Scientist: The target is a 2Fe-2S iron-sulfur cluster-binding protein from Sphingomonas, and the site puts cysteine-bearing loops beside a helix that mixes leucines with charged residues. How does a binder cover the greasy parts while satisfying the polar groups around them?

The target sequence is: MVGERGAPTLHFRLADGTTQTVVADGSVYTVMAAARREGVPGIEGQCDGNRACATCHVHVDPAWLAIVGPPGRDEKELIALTDDPRPESRLSCQIRIDPRLDGLVVTPSR

The starting minibinder, 64 residues long, is: QSKYEKMFEKSLKQKYKIAERKGLKSSEEFKEFIKKFVRIMIRFAENNDDEELYKFAVEVLNAL

The predicted pose of the binder on its target:
């Protein structure tokens, strides 16, 4: 849980140029789970976070790369099989909710 | 059969479209792109003890 106010606030930059803001309270444990609960466009999560797909692929804002960290090996393989793999790519199902993520900015890749 | 077969079929169609958009240069490059995905699905089936999906994914791999 984030300090005084609880869960971190996440920002999803959408294809239409708007930003959807989600509070990742204790009922969700990953960035993907938070996005799906709030109906964020572009995050489908076909495999429920089992690293069998890339439908939760996001591009992490460069300011957040150090905190989010790099993808694991299996995650990298899946990212490579998407339309738009980038150095800042992550699968949002692999980003665990953490107080340090308060203010995180990601862009669904779809 | 398996609850994941629909997911696999949908994802496979998506990977074919992605391979086309990437302009993969030869039939070997195209096949290898698809095989990489199918191998990931085989691991997924193993991790979920999904024997029906496993058999289906192996059949797809062998047909490529």
């Amino acid at each position: 849980m984030v300090g005084e106010r609880g869960a971190p606030t996440l920002h999803f930059r959408l294809a239409d140029g708007t930003t959807q803001t989600v509070v990742a309270d204790g009922s969700v444990y990953t960035v993907m789970a938070a996005a799906r609960r709030e109906g964020v466009p572009g995050i489908e999560g076909q495999c429920d976070g089992n690293r069998a797909c890339a439908t939760c692929h996001v591009h992490v804002d460069p300011a957040w790369l150090a905190i989010v960290g790099p993808p694991g090996r299996d995650e990298k393989e899946l990212i490579a099989l998407t339309d738009d793999p980038r150095p800042e790519s992550r699968l949002s199902c692999q980003i665990r909710i953490d107080p340090r993520l308060d203010g995180l900015v990601v862009t669904p890749s779809r | 059969q398996s609850k994941y077969e629909k997911m696999f079929e949908k994802s496979l169609k998506q990977k074919y479209k992605i391979a086309e958009r990437k302009g993969l240069k030869s039939s070997e490059e195209f096949k290898e792109f698809i095989k990489k995905f199918v191998r990931i699905m085989i691991r997924f089936a193993e991790n979920n003890d999904d024997e029906e999906l496993y058999k289906f994914a192996v059949e797809v791999l062998n047909a490529l």

Colleague: The structures here are models, and every effect on binding is a prediction from scoring them, with nothing measured. At the start, the binder's first helix runs from target Q46 and C47 across to L81, T82 and D83. Its second helix lies against the target helix carrying D74, E77, L78 and L81, and reaches the loop at N50 and A52.

Scientist: What does I40Q do in the binder's second helix?

Colleague: It ranks far worse than the starting design. Binder I40 rests against target E77 and L78, whereas the glutamine variant has no reliable pose. A polar amide probably suits that leucine poorly, though there are no new contacts to check this against.

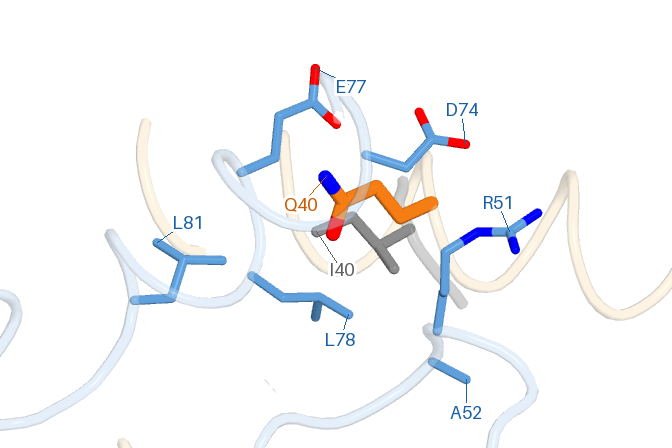
I40Q, with the variant overlaid on the earlier pose near target E77, L78 and L81, showing the old side chain in gray, the new in orange and target residues in blue. Each close-up shows one of several predicted models, with close polar atoms joined by dashes; the text goes by what most predictions agree on, which may be fewer bonds.

Scientist: And K22T, in the first helix?

Colleague: That comes out far behind in the prediction. Binder K22 hydrogen-bonds to the backbone of target T82, and with threonine the binder cannot be placed with confidence. The shorter side chain may be unable to span the gap.

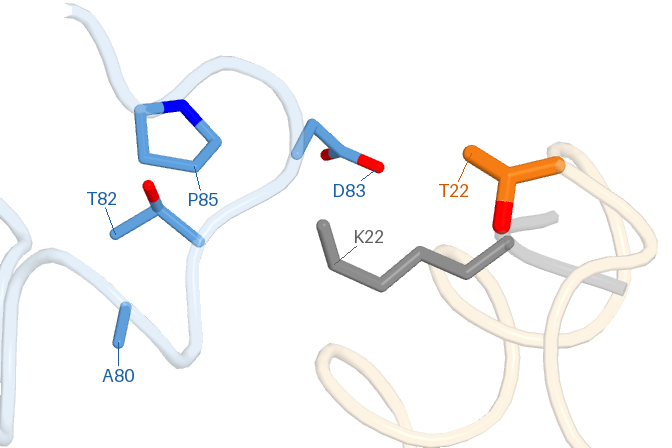
K22T, with the variant overlaid on the earlier pose near target A80, T82 and D83.

Scientist: How does F37V fare in the second helix?

Colleague: It is predicted to be very damaging. The ring of binder F37 lies against target L81, and the variant's docking is uncertain. Valine is also hydrophobic, so I suspect that size and shape matter here.

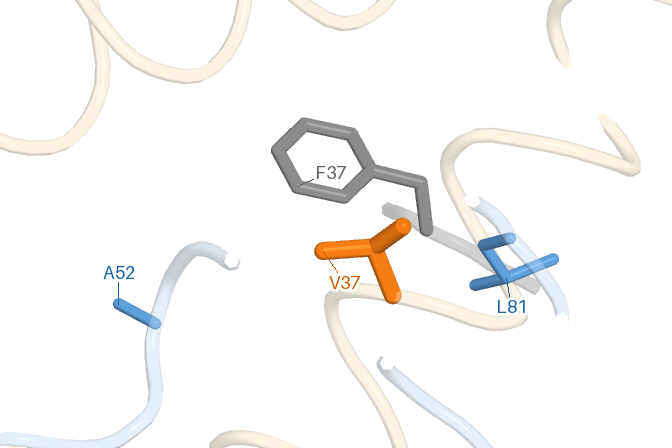
F37V beside target A52 and L81.

Scientist: What about L53Y, in the third helix?

Colleague: This variant ranks better and becomes the working design. Binder L53 has no consistent contact with the target, but tyrosine lies against target N50 and hydrogen-bonds to its backbone. A long ring tipped with a hydroxyl plausibly lets the third helix reach that loop.

Contacts shift along the first helix too. Binder K15 leaves target L81 for a hydrogen bond to the A52 backbone, binder Q14 meets target T55, and binder R21 gains packing against target D83 as binder I18 loses it. Some of the benefit may come from that rearrangement.

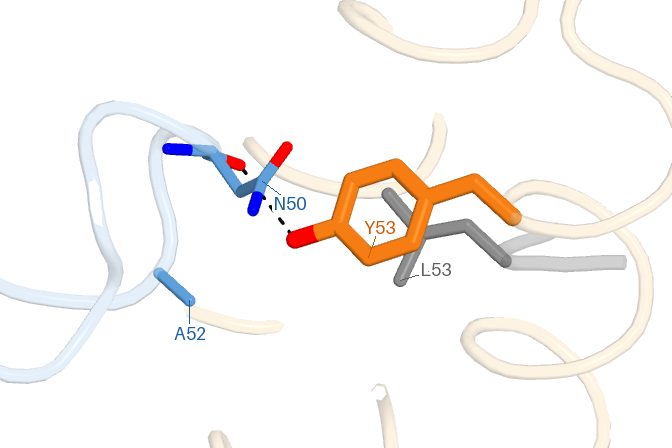
L53Y near target N50 and A52, with the old binder overlaid on the new pose.

Scientist: With Y53 carried forward, what does F37V do?

Colleague: It is again far inferior by the score. In the working design, binder F37 touches target C53, L78 and L81, bridging loop and helix. Valine touches only target A52, and a new contact between binder K22 and target L81 does not compensate. The same result in both backgrounds suggests that this space needs a large side chain.

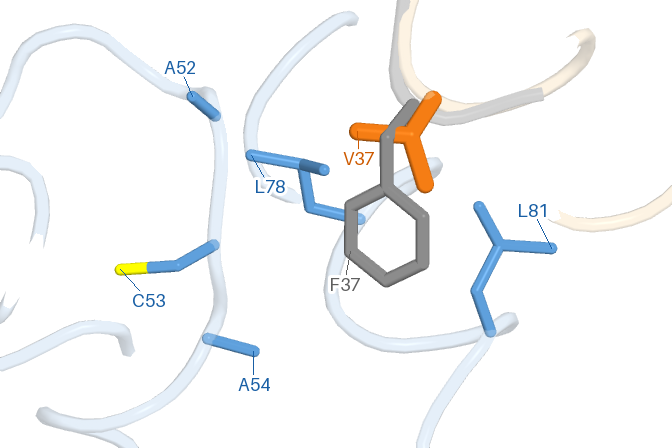
F37V among target A52, C53, L78 and L81.

Scientist: How does R21Y, in the first helix, compare?

Colleague: It comes out behind the working design. Binder R21 forms a salt bridge with target D83, although it also lies against the like-charged target R110. Tyrosine still touches D83 but cannot pair with its charge, and binder K22 loses its own D83 contact. The salt bridge seems to be worth more than relief from the nearby positive charge.

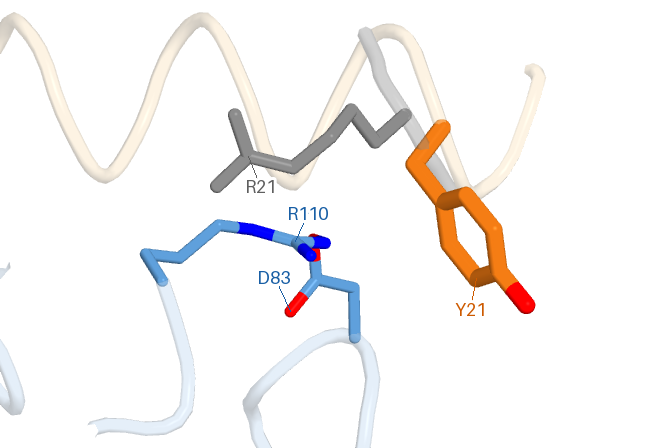
R21Y beside target D83 and R110.

Scientist: What happens when R43E reverses a charge on the second helix?

Colleague: The variant ranks worse. Binder R43 makes salt bridges with target D74 and E77 while lying against the positive R73. Glutamate gives up those bridges and puts a negative charge near E77, and binder I40 loses touch with D74. From this position, the target's acids appear to matter more than its arginine.

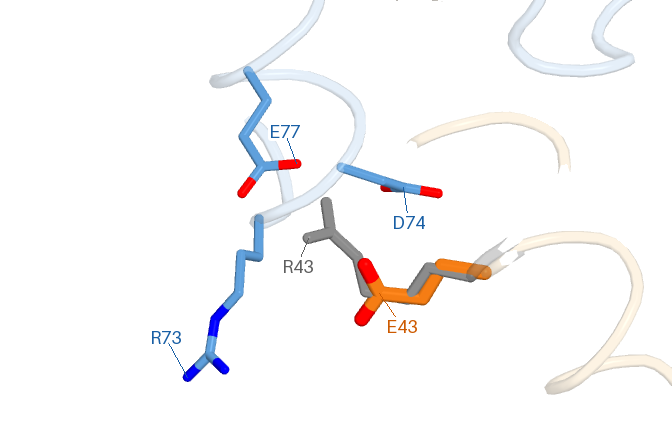
R43E near target R73, D74 and E77.

Scientist: And M41A, on the same helix?

Colleague: That substitution is predicted to be damaging. Binder M41 sits against target A52, while alanine only grazes R51 and A52. Binder M7 also loses its A52 contact, so this part of the target loop is probably left poorly covered.

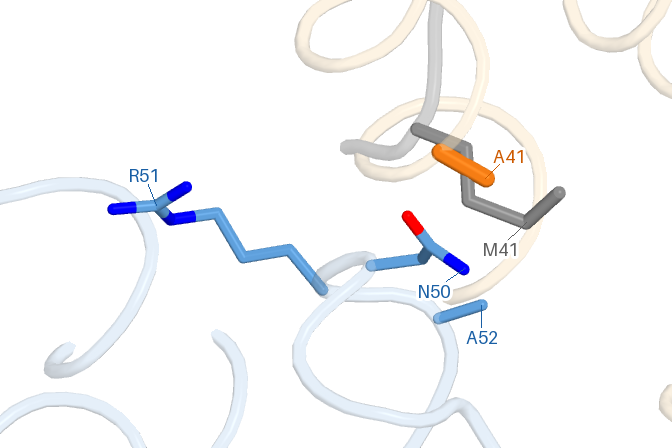
M41A beside target N50, R51 and A52.

Scientist: What does M7V do, early in the first helix?

Colleague: It falls far behind in the prediction. Binder M7 reaches both C47 and A52 of the target, and valine keeps only C47. Elsewhere, binder K22 gains contact with target L81, and binder R43 loses its packing against target R73. Valine's shorter reach and weaker preference for helices could both contribute.

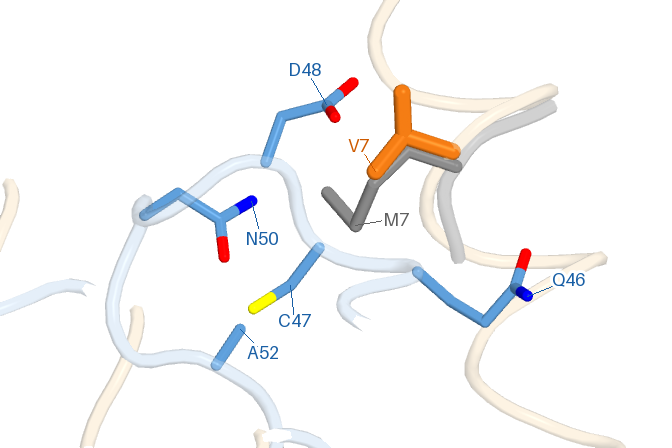
M7V near target Q46, C47 and A52.

Scientist: Back in the second helix, what about I40G?

Colleague: It ranks far worse. In the working design, binder I40 nestles against target D74, E77 and L78, and with glycine no dependable arrangement emerges. Glycine removes the side chain and may loosen the helix. Taken with I40Q, this points to a need for nonpolar bulk.

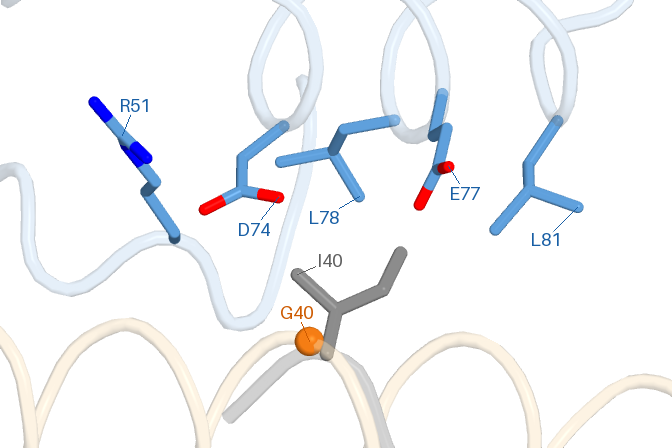
I40G beside target D74, E77 and L78.

Scientist: How does Y53M fare in the third helix?

Colleague: By the score, it is far inferior. Binder Y53 lies against target N50 and bonds to its backbone, whereas methionine scarcely reaches it. Binder M7 picks up an N50 contact, but a flexible, nonpolar side chain at position 53 apparently cannot replace the ring and hydroxyl.

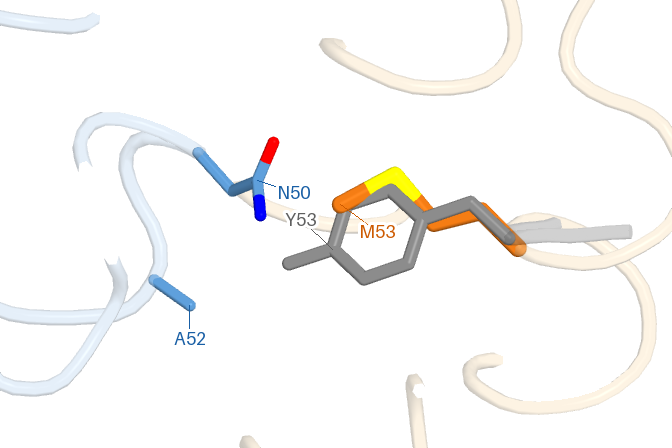
Y53M near target N50 and A52.

Scientist: And F44I, toward the end of the second helix?

Colleague: That variant ranks worse. Binder F44 covers target N50 and R51, while isoleucine keeps R51 and trades N50 for D74. Among other shifts, binder I40 loses its D74 contact. A flat ring may fit along this loop better than a branched side chain does.

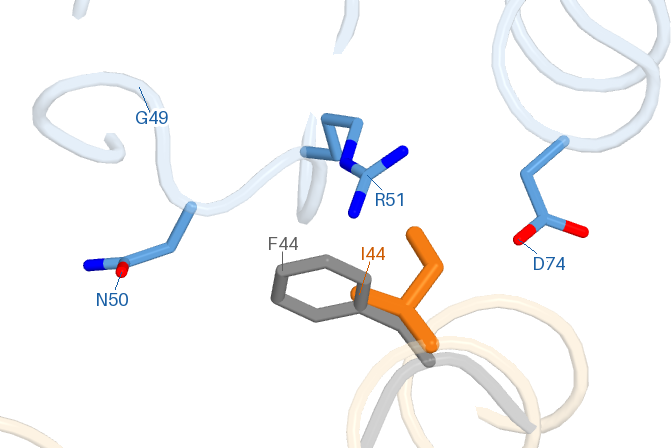
F44I among target N50, R51 and D74.

Scientist: What does R21F give in the first helix?

Colleague: It is predicted to be severely damaging. Phenylalanine cannot reproduce the salt bridge from binder R21 to target D83, and the variant's pose is too uncertain to read. Both aromatic substitutions here remove the charge. Tyrosine's hydroxyl may soften the loss in these polar surroundings, but the contacts don't establish that.

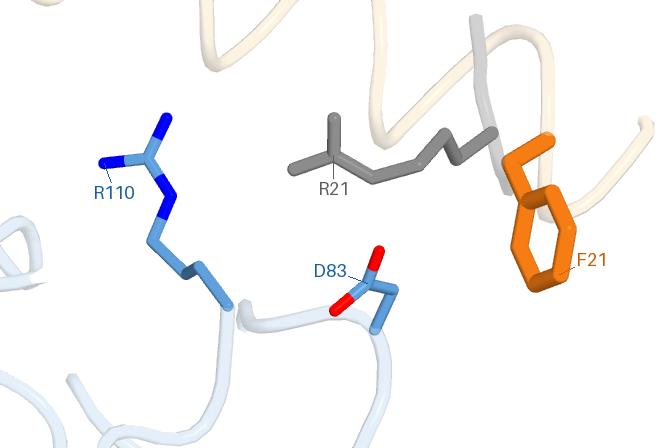
R21F beside target D83 and R110.

Scientist: What about K36Y, in the second helix?

Colleague: It comes out far behind. Binder K36 touches target L81, and tyrosine keeps that contact while adding a hydrogen bond to target E77, so the local contacts don't explain the result. The cost may lie in the first helix, where binder I18 loses its packing against target T82 and binder K22 loses its bond to that residue's backbone. Binder K10 also approaches the like-charged target R36, although binder R21 gains a bond to the target's L81 backbone.

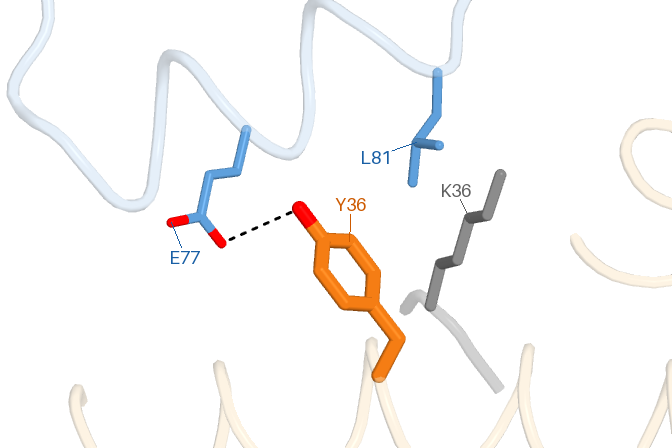
K36Y near target E77 and L81.

Scientist: And Y53E, in the third helix?

Colleague: It ranks far below the working design. Glutamate only brushes target N50 and lacks tyrosine's backbone hydrogen bond. Binder M7, F37 and I40 also lose contact with target A52, C53 and D74, respectively. Like leucine and methionine, charged glutamate has neither a ring nor a side-chain hydrogen-bond donor, and these variants don't separate which matters more.

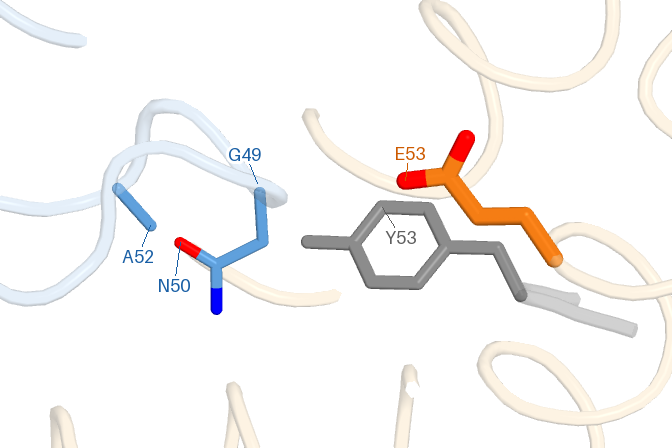
Y53E beside target G49, N50 and A52.

Scientist: How does I18Y fare in the first helix?

Colleague: It is predicted to be advantageous and joins the working design. Binder I18 touches only target T82. Tyrosine keeps that contact, adds D83 and hydrogen-bonds to the backbone of target A54, which plausibly anchors the binder to both loops at once. Binder K22 also gives up target D83 to lie against L81 and bond to the A80 backbone.

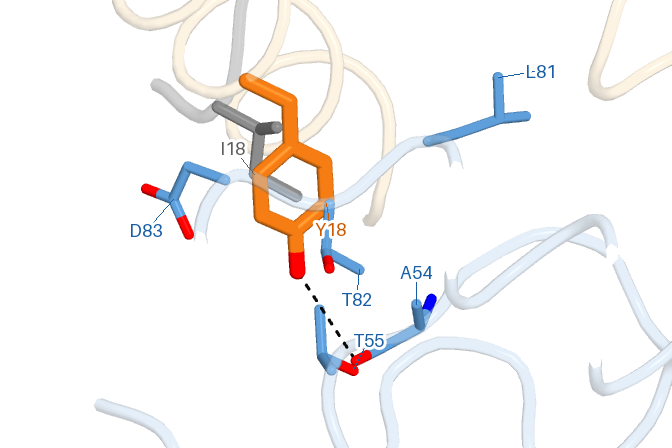
I18Y among target A54, T55, T82 and D83.

Scientist: Which design is best overall?

Colleague: The one carrying L53Y and I18Y. It ranks far better than the start, and its interface is predicted with confidence.

Its sequence is: QSKYEKMFEKSLKQKYKYAERKGLKSSEEFKEFIKKFVRIMIRFAENNDDEEYYKFAVEVLNAL

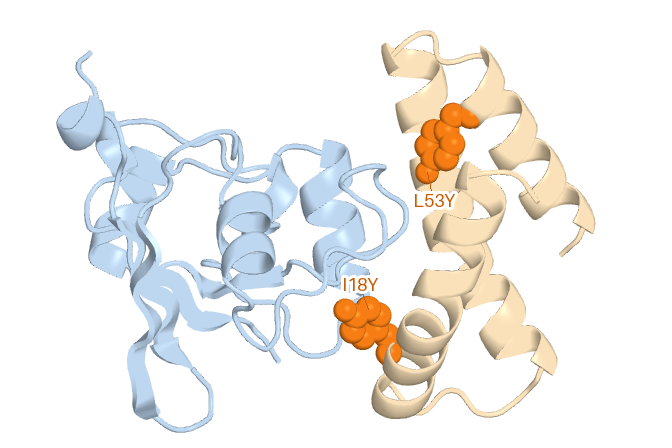
The whole final complex, with the target in pale blue, the binder in pale orange and the side chains from I18Y and L53Y as orange spheres.

Scientist: So what does this target want from a binder?

Colleague: The predictions favor a core of substantial nonpolar side chains. Binder F37 and I40 cover the area around target L78 and L81, binder M7 and M41 meet target A52, and binder F44 lies along target N50 and R51. Around that core, they favor long side chains that hydrogen-bond to the target's backbone: binder Y53 to N50, Y18 to A54, and K22 to A80 and T82. They also favor positive charge facing the target's acids, with binder R21 at D83 and R43 at D74 and E77.

They argue against shrinking the core residues, putting glutamine at binder position 40, shortening K22, replacing Y53 with methionine or glutamate, and giving up either arginine's salt bridges. Tyrosine is favored at binder positions 18 and 53 but disfavored at 21 and 36, so an added ring or hydrogen bond has to be weighed against the contacts it displaces.